The target is a GNAT family acetyltransferase from Streptococcus.

Target sequence: MFTRKDGFAIRPLKADDLEMYYEEGFHPLDPAVVYFTGGTADFSKEEIRAYLNKISQDRSRFDFAILNPQGRIIGEVVINEIDQEVRQANFRILLFSKAYRHRGIGSWATNFALDFAFQELNLHRLSLEVFSYNQAAQAMYRKVGFKEEGRLRHAILDGENYADLILMAILEEDYRQLRTGGC

Starting binder sequence: MSIATREFLRNVTRNGLKSGMTQEEVFEKYKDLFNEKEQEMFYDIIEDFAITGGLFEYYNRLQ

The two are predicted to dock like this:
């Protein structure tokens, strides 16, 4: 278990987390989430159980729960689409509530993912996608060492508004330089 | 699988699911463009997007 002194923690997401994971992340979903997704994110507990069982045995991914000081799941860190030949993977982070923004939780959890990717998985590259209107996430990703590699103009149609899809990555040499030369 | 190919797969998955296609329908529509190894990754991208990817996109809008 990876912990902060204020009681937040990160650990592997486990199949026996089903009840808490479903309650905190999927049921009941915020009505705004259901509306925004067109109802496609309205999953039964049995669908989430099947998902958790499948991902817990999938060697091409790692899924971590982010816990508040009360031990409740408040989000997740995902490293998936691991390609051992190229030594790369995809990264994403999700917090279930705005209440945990601006407390350094996002950057702390992202730095955990970098350490895991480059130290435990020995990856060469970790990449992510972020929407152009998410300025806070972009700033946080740049701060922890991600660099923009591309921008797909109007690749996202979000309701009636278009947005760009921004592609970012960090290489192992960038990661090591930040960890060893960051004086 | 290339970054461009993964982006294509996420895009067709997003559009397909929003239009009411099932995960299986999205897979069947595009699977023949890919070899067996790529098809496995495609199926995993579809499921991952369907379960958690949409939530990630939603919460990232709520700056």
């Amino acid at each position: 278990m990876f912990t902060r002194k204020d009681g937040f923690a990160i650990r592997p997401l486990k199949a026996d987390d089903l009840e808490m994971y479903y309650e905190e992340g999927f049921h009941p979903l915020d009505p705004a989430v259901v509306y925004f997704t067109g109802g496609t994110a309205d999953f039964s507990k049995e669908e989430i159980r099947a998902y958790l069982n499948k991902i817990s045995q999938d060697r091409s991914r790692f899924d971590f729960a982010i816990l508040n000081p009360q031990g409740r799941i408040i989000g997740e860190v995902v490293i998936n689409e691991i390609d051992q030949e190229v030594r790369q993977a995809n990264f994403r982070i999700l917090l279930f509530s705005k209440a945990y923004r601006h407390r350094g939780i996002g950057s702390w959890a992202t730095n955990f993912a970098l350490d895991f990717a480059f130290q435990e998985l020995n990856l060469h590259r970790l990449s992510l996608e972020v929407f152009s209107y998410n300025q806070a996430a972009q700033a946080m990703y740049r701060k922890v060492g991600f660099k923009e590699e591309g921008r797909l103009r109007h690749a996202i149609l979000d309701g009636e508004n278009y947005a760009d899809l921004i592609l970012m990555a960090i290489l192992e040499e960038d990661y090591r330089q930040l960890r060893t030369g960051g004086c | 699988m290339s970054i461009a190919t993964r982006e294509f797969l996420r895009n067709v998955t997003r559009n397909g699911l929003k239009s009411g296609m099932t995960q299986e329908e999205v897979f069947e529509k595009y699977k023949d463009l890919f070899n067996e190894k790529e098809q496995e990754m495609f199926y995993d991208i579809i499921e991952d997007f369907a379960i958690t990817g949409g939530l990630f996109e939603y919460y990232n809008r709520l700056q």

All structures and outcomes here are computed predictions, and none has been tested by experiment.

Round 1 mutates aspartate 48 to methionine in the third helix of the starting binder, which serves as the parent sequence. The mutation is predicted to weaken binding greatly and is dropped. Asp48 forms salt bridges with the target's Arg61 and Arg92 and a hydrogen bond to its Tyr51. With Met48, the binder cannot be placed reliably on the target, so the new contacts are unknown. A neutral side chain probably leaves those arginines without a needed countercharge.

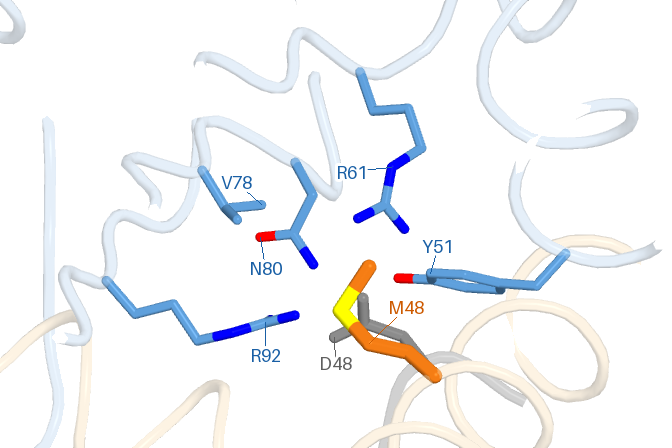
Aspartate 48 (gray) to methionine (orange), with the variant laid onto the parent's pose and target Tyr51, Arg61 and Arg92 in blue. Throughout, dashed lines are the polar contacts of just the one model drawn; a bond that most other predictions lack is treated as absent in the text.

Round 2 changes asparagine 60 to histidine near the end of the third helix. Predicted binding is about the same, and the parent sequence stands. Both residues hydrogen-bond to target Asn134 through their side chain and backbone. His60 also reaches the backbone of target Ile93, but that extra bond brings no evident benefit.

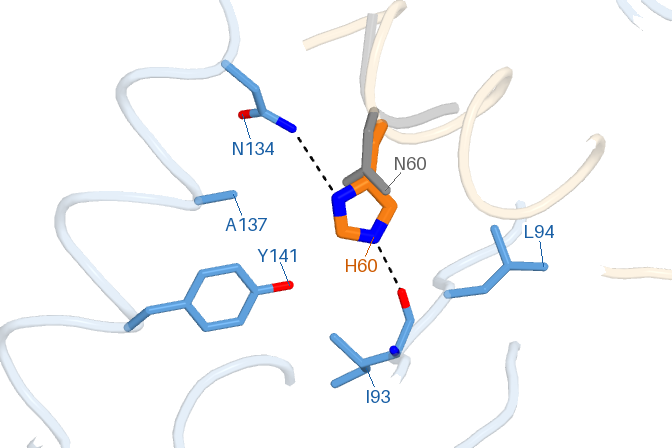
Asparagine 60 to histidine, with target Ile93, Leu94 and Asn134.

In round 3, the mutation is lysine 37 to histidine, earlier in the same helix. The predicted effect is neutral, so Lys37 stays. Neither residue makes lasting contact with the target, which probably explains the indifference. Binder Glu57 picks up a contact with target Phe36 to no apparent advantage.

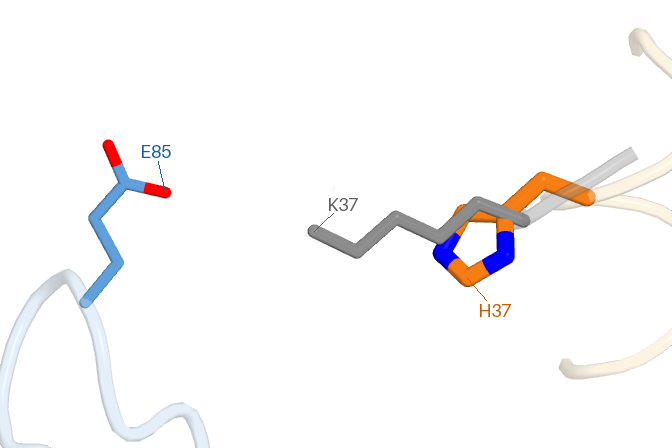
Lysine 37 to histidine, shown with target Glu85.

Round 4 takes phenylalanine 56 to alanine in the third helix. This is predicted to strengthen binding, and Ala56 enters the parent sequence. Phe56 lies against target Arg92, Ile93 and Leu94, while alanine keeps only Arg92 and Leu94. Binder Glu47 loses its packing against target Lys54, but binder Thr52 now meets target Phe26 and Glu76 and hydrogen-bonds to the latter. Removing the ring may let this stretch of helix settle more closely.

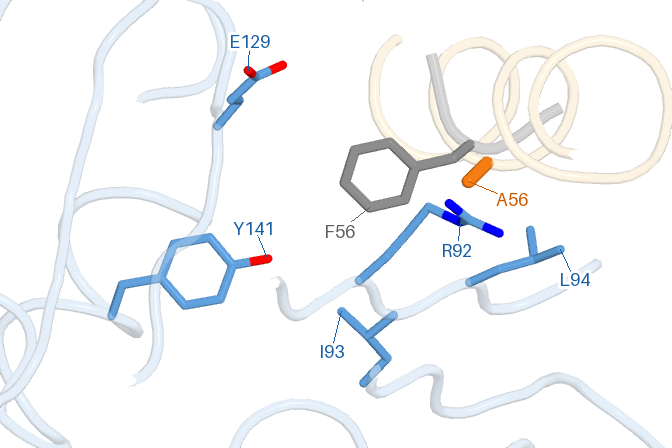
Phenylalanine 56 to alanine, beside target Arg92, Ile93 and Leu94.

Round 5 mutates glutamate 7 to valine in the first helix. The predicted effect is positive, and Val7 is carried forward. Glu7 rests against target Leu167, whereas valine contacts target Glu129, and binder Asn11 gains a hydrogen bond to the backbone of target Ala155. In the starting design Glu7 sits close to the like charge of Glu129, so a neutral side chain plausibly suits this neighborhood better.

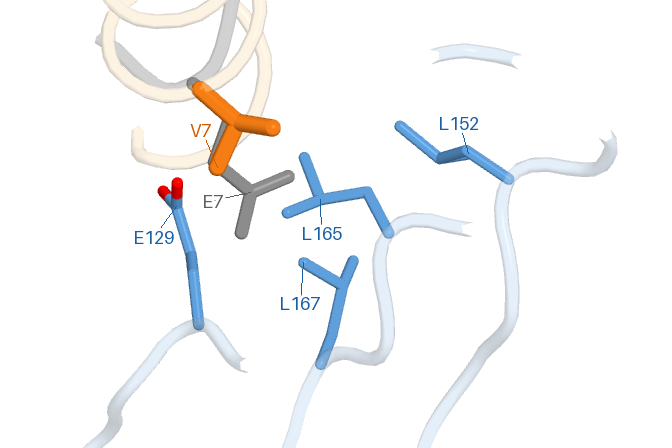
Glutamate 7 to valine, with target Glu129, Leu165 and Leu167.

Round 6 changes arginine 61 to methionine at the end of the third helix. Predicted binding is essentially unchanged, and the parent sequence keeps arginine. Methionine gives up the salt bridge to target Asp158 but still lies against target Phe36 and Tyr133. This suggests that a long side chain covering those rings matters more than the charge at its tip.

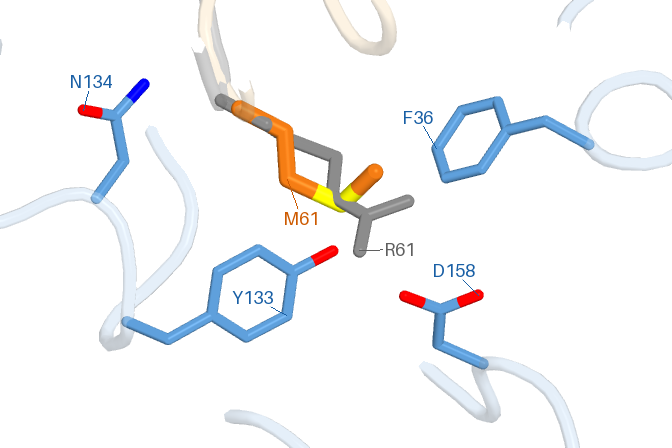
Arginine 61 to methionine, with target Phe36, Tyr133 and Asp158.

Round 7 tests arginine 14 to leucine in the first helix. The mutation is predicted to weaken binding and is set aside. Arg14 pairs with target Glu129 while lying along target Phe131 and Ile156. Leucine retains only Phe131, and binder Arg10 also loses its packing against Glu129. Here both the charge and the reach of arginine appear useful.

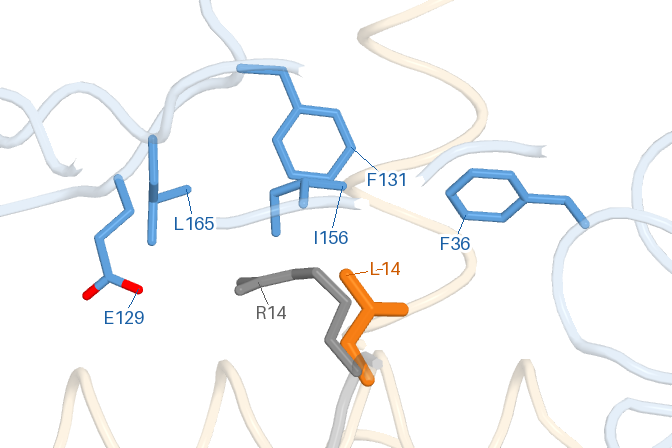
Arginine 14 to leucine, near target Glu129, Phe131 and Ile156.

Round 8 switches glutamate 57 to arginine in the third helix. The predicted effect is negative, leaving the parent sequence unchanged. Glu57 sits against target Phe131. With arginine the binder shifts, and the new side chain contacts target Val33 and Leu94 and hydrogen-bonds to the backbone of target Gly25. The first helix gains hydrogen bonds, but binder Thr52 loses its packing against target Phe26 and Glu76 and its bond to target Arg92. The rearrangement seems to cost more than it returns.

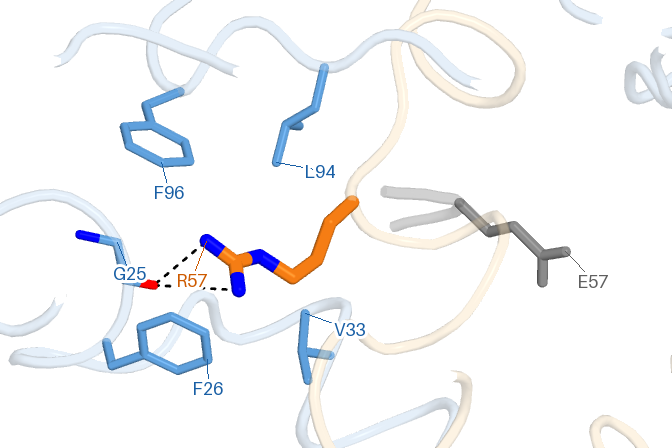
Glutamate 57 to arginine, with the parent binder laid onto the new pose beside target Gly25, Val33 and Leu94.

In round 9, the mutation is asparagine 15 to phenylalanine in the first helix. Binding is predicted to weaken, so Asn15 remains. Its amide hydrogen-bonds to the backbone of target Ala155, which the phenyl ring only grazes. Binder Asn11 loses its bond to the same backbone. This part of the target appears to reward a polar partner over hydrophobic bulk.

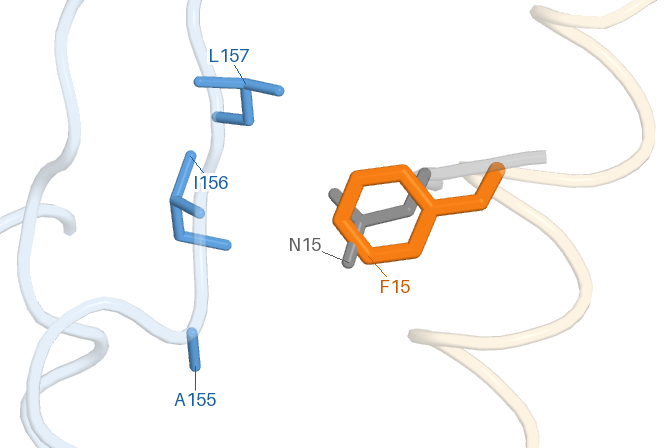
Asparagine 15 to phenylalanine, alongside target Ala155, Ile156 and Leu157.

Round 10 mutates tyrosine 59 to arginine in the third helix. Its predicted effect is negative, and it is not kept. Tyr59 rests against target Leu94 and Phe96. Arginine keeps Leu94, contacts target Asp30 and makes hydrogen bonds with target Gly25 and Arg101, but leaves Phe96. Binder Asn11 also loses its bond to target Ala155. The new polar contacts apparently cannot replace an aromatic ring on this hydrophobic patch.

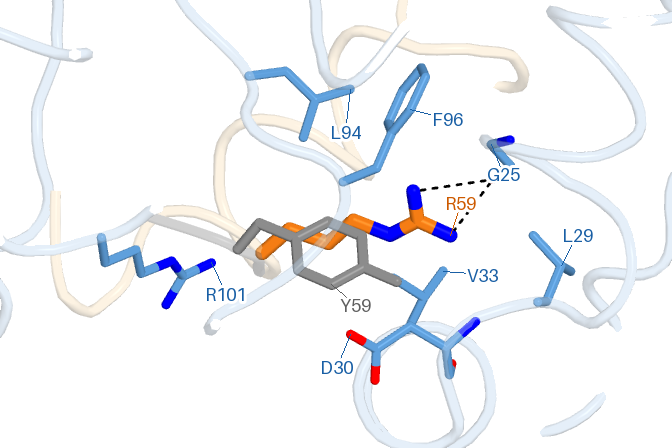
Tyrosine 59 to arginine, among target Gly25, Asp30, Leu94, Phe96 and Arg101.

Round 11 changes glycine 54 to leucine in the third helix. The mutation is predicted to strengthen binding and joins the parent sequence. Glycine only brushes target Phe36 and Thr37, whereas leucine settles against Thr37. Binder Ile45, Ile51 and Leu55 gain contacts with target Glu81, Ile48 and Phe96, respectively, although binder Arg6 loses its packing against Glu81. Leucine may fill unused space and also steady the helix, since it favors that shape far more than glycine does.

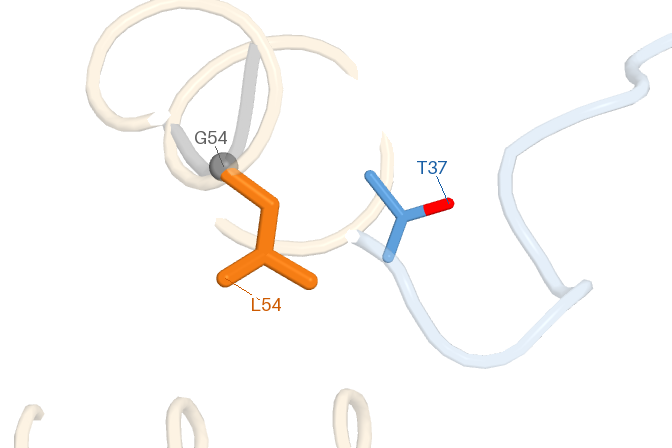
Glycine 54 to leucine, next to target Thr37.

Round 12 takes the binder's glutamate 57 to tyrosine. The predicted effect is strongly negative, and Glu57 stays. In the current parent sequence, glutamate touches target Phe36 and Phe131, while tyrosine keeps only Phe131. Binder Lys18 and Thr52 gain contacts, but binder Asn11, Glu47 and Ile51 lose theirs with target Ala155, Tyr51 and Ile48, respectively. As with arginine, a larger residue lacking the negative charge seems to disturb the wider interface, though size and charge cannot be separated here.

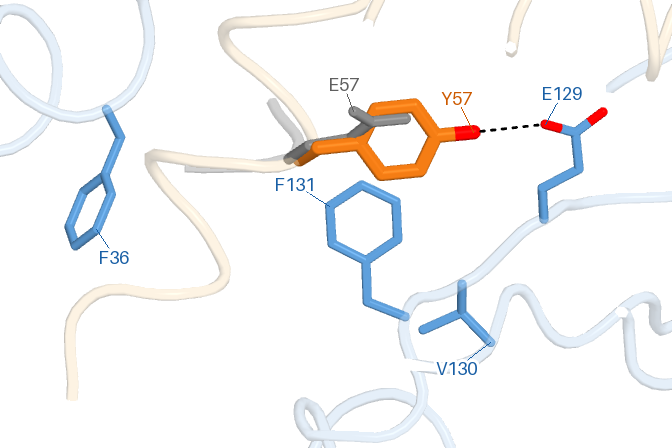
Glutamate 57 to tyrosine, with target Phe36, Glu129 and Phe131.

Round 13 tests leucine 17 to histidine in the first helix. Binding is predicted to weaken sharply, and the mutation is discarded. Leu17 lies at the fringe of target Thr37, Gly38 and Thr40, while histidine presses against Thr40 and hydrogen-bonds to it. That local gain does not explain the outcome. The cost may lie elsewhere along the helix, where binder Val7 leaves target Leu167, Asn11 loses its bond to target Ala155, and Lys18 loses its salt bridge to target Asp158.

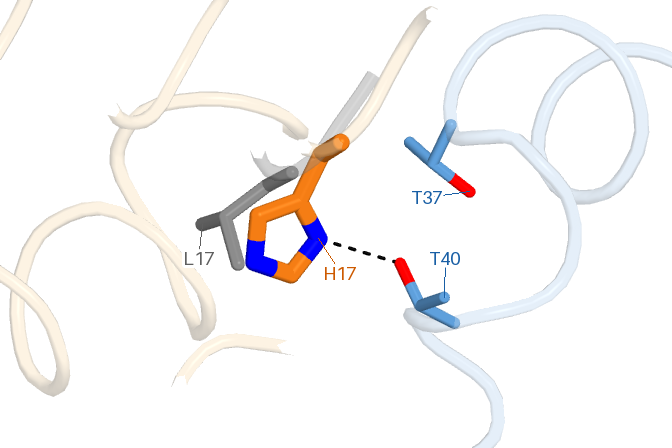
Leucine 17 to histidine, near target Thr37 and Thr40.

Round 14 mutates isoleucine 3 to threonine near the start of the first helix. The predicted effect is negligible, and the parent sequence is retained. Ile3 leans against target Gln88, and threonine hydrogen-bonds to it instead. At the other end of the binder, the backbone of Leu62 trades target Arg101 for target Lys98. Either kind of contact with Gln88 seems acceptable.

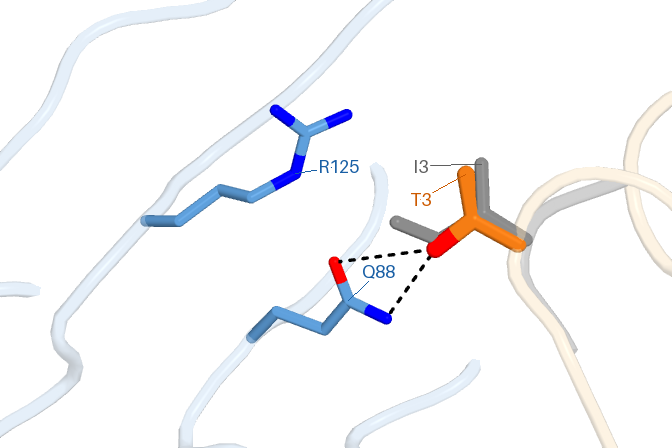
Isoleucine 3 to threonine, with target Gln88 and Arg125.

Round 15 changes isoleucine 45 to lysine in the third helix. This is predicted to weaken binding greatly, so Ile45 is kept. Isoleucine lies against target Glu81, and lysine forms a salt bridge with it, which on its own does not account for the result. Binder Arg6 and Arg10 already pair with Glu81, so another positive charge may crowd the site. Binder Glu47 and Ile51 also lose contact with target Tyr51 and Ile48, respectively.

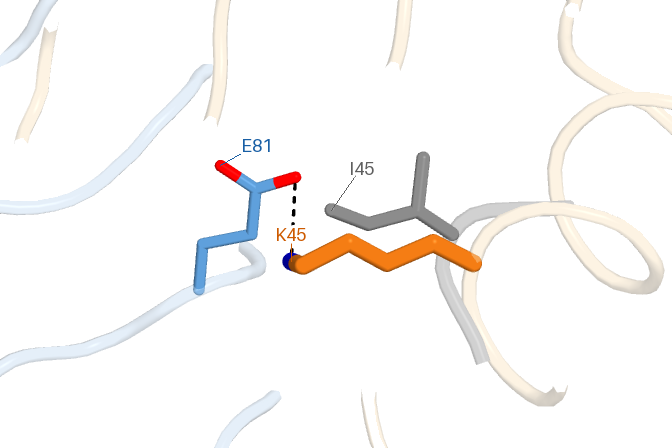
Isoleucine 45 to lysine, beside target Glu81.

In round 16, the mutation is the binder's alanine 56 to tyrosine. The predicted effect is large and negative, and alanine remains. Tyrosine keeps the contacts with target Arg92 and Leu94, adds target Ile93 and hydrogen-bonds to target Tyr141. However, binder Thr52 loses its bond to target Glu76, the same bond that appears when Phe56 is removed. Both aromatic residues fare worse than alanine, consistent with a ring here keeping the helix from seating well.

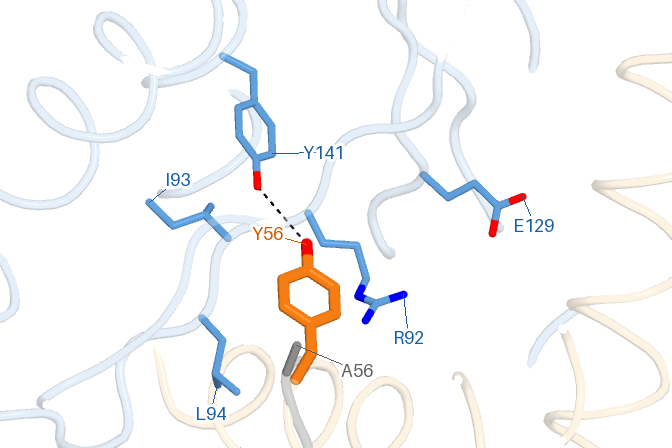
Alanine 56 to tyrosine, with target Arg92, Ile93, Leu94 and Tyr141.

Round 17 takes glutamate 47 to glutamine in the third helix. The mutation is predicted to weaken binding and is not adopted. Both side chains rest against target Tyr51, but the salt bridge to target Lys54 becomes a hydrogen bond. Because the two residues are nearly the same shape, the lost charge is the likely cause.

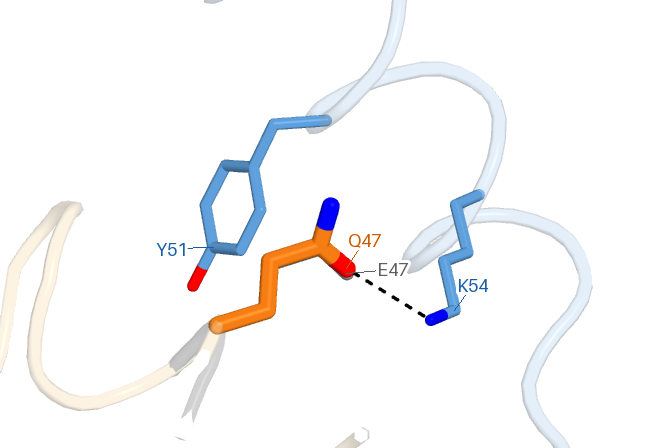
Glutamate 47 to glutamine, with target Tyr51 and Lys54.

Round 18 mutates tyrosine 58 to glutamine in the third helix. The predicted effect is negative, and the parent sequence stands. Tyr58 covers target Ala32, Val33 and Phe36, while glutamine exchanges Ala32 for target Thr37. Binder Ile3, Val7 and Thr52 also lose contact with target Gln88, Leu167 and Phe26, respectively, despite some gains elsewhere. A flexible polar side chain probably matches this hydrophobic helix face less well than a broad ring.

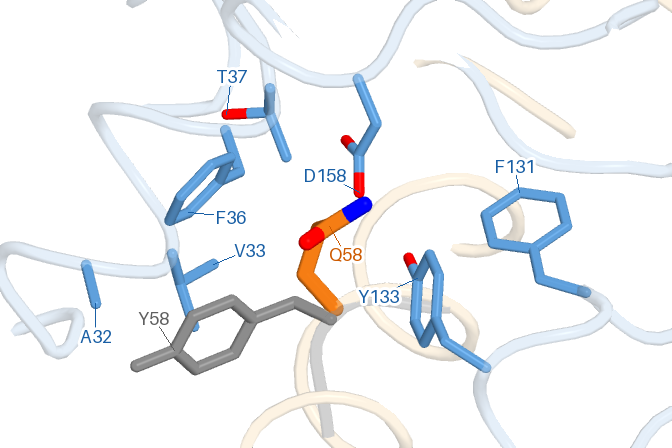
Tyrosine 58 to glutamine, alongside target Ala32, Val33, Phe36 and Thr37.

The best design is the parent sequence reached in round 11, which combines glutamate 7 to valine, glycine 54 to leucine and phenylalanine 56 to alanine. It is predicted to bind far better than the start, and its interface is modelled with confidence.

Final binder sequence: MSIATRVFLRNVTRNGLKSGMTQEEVFEKYKDLFNEKEQEMFYDIIEDFAITGLLAEYYNRLQ

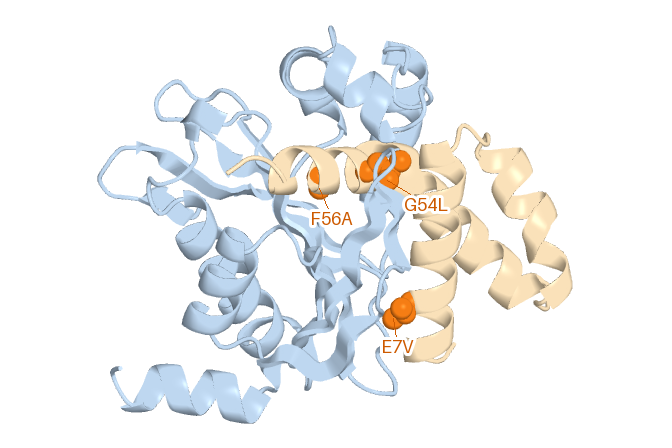
The whole final complex, with the target in pale blue, the binder in pale orange and the side chains that differ from the start as orange spheres.

The predictions favor a binder whose third helix combines acidic and hydrophobic contacts. Asp48 supplies a negative charge for target Arg61 and Arg92, and Glu47 does the same for target Lys54. Leucine suits position 54 against target Thr37, and aromatic rings suit position 58 against target Val33 and Phe36 and position 59 against target Leu94 and Phe96. Position 56 does best small, 45 as isoleucine and 57 as glutamate. Binder Ile51, Thr52 and Leu55 gather around target Phe26, though none is varied here. In the first helix, the predictions favor valine at 7, arginine at 14 for target Glu129, asparagine at 15 for the backbone of target Ala155, and leucine at 17. Binder positions 3, 37, 60 and 61 each tolerate the one alternative tried.

The predictions disfavor neutralizing binder positions 14, 47 or 48, adding bulk at 15, 56 or 57, and removing the rings at 58 or 59. They also weigh against lysine at 45 and histidine at 17, where a new salt bridge or hydrogen bond comes with lost contacts elsewhere in the interface.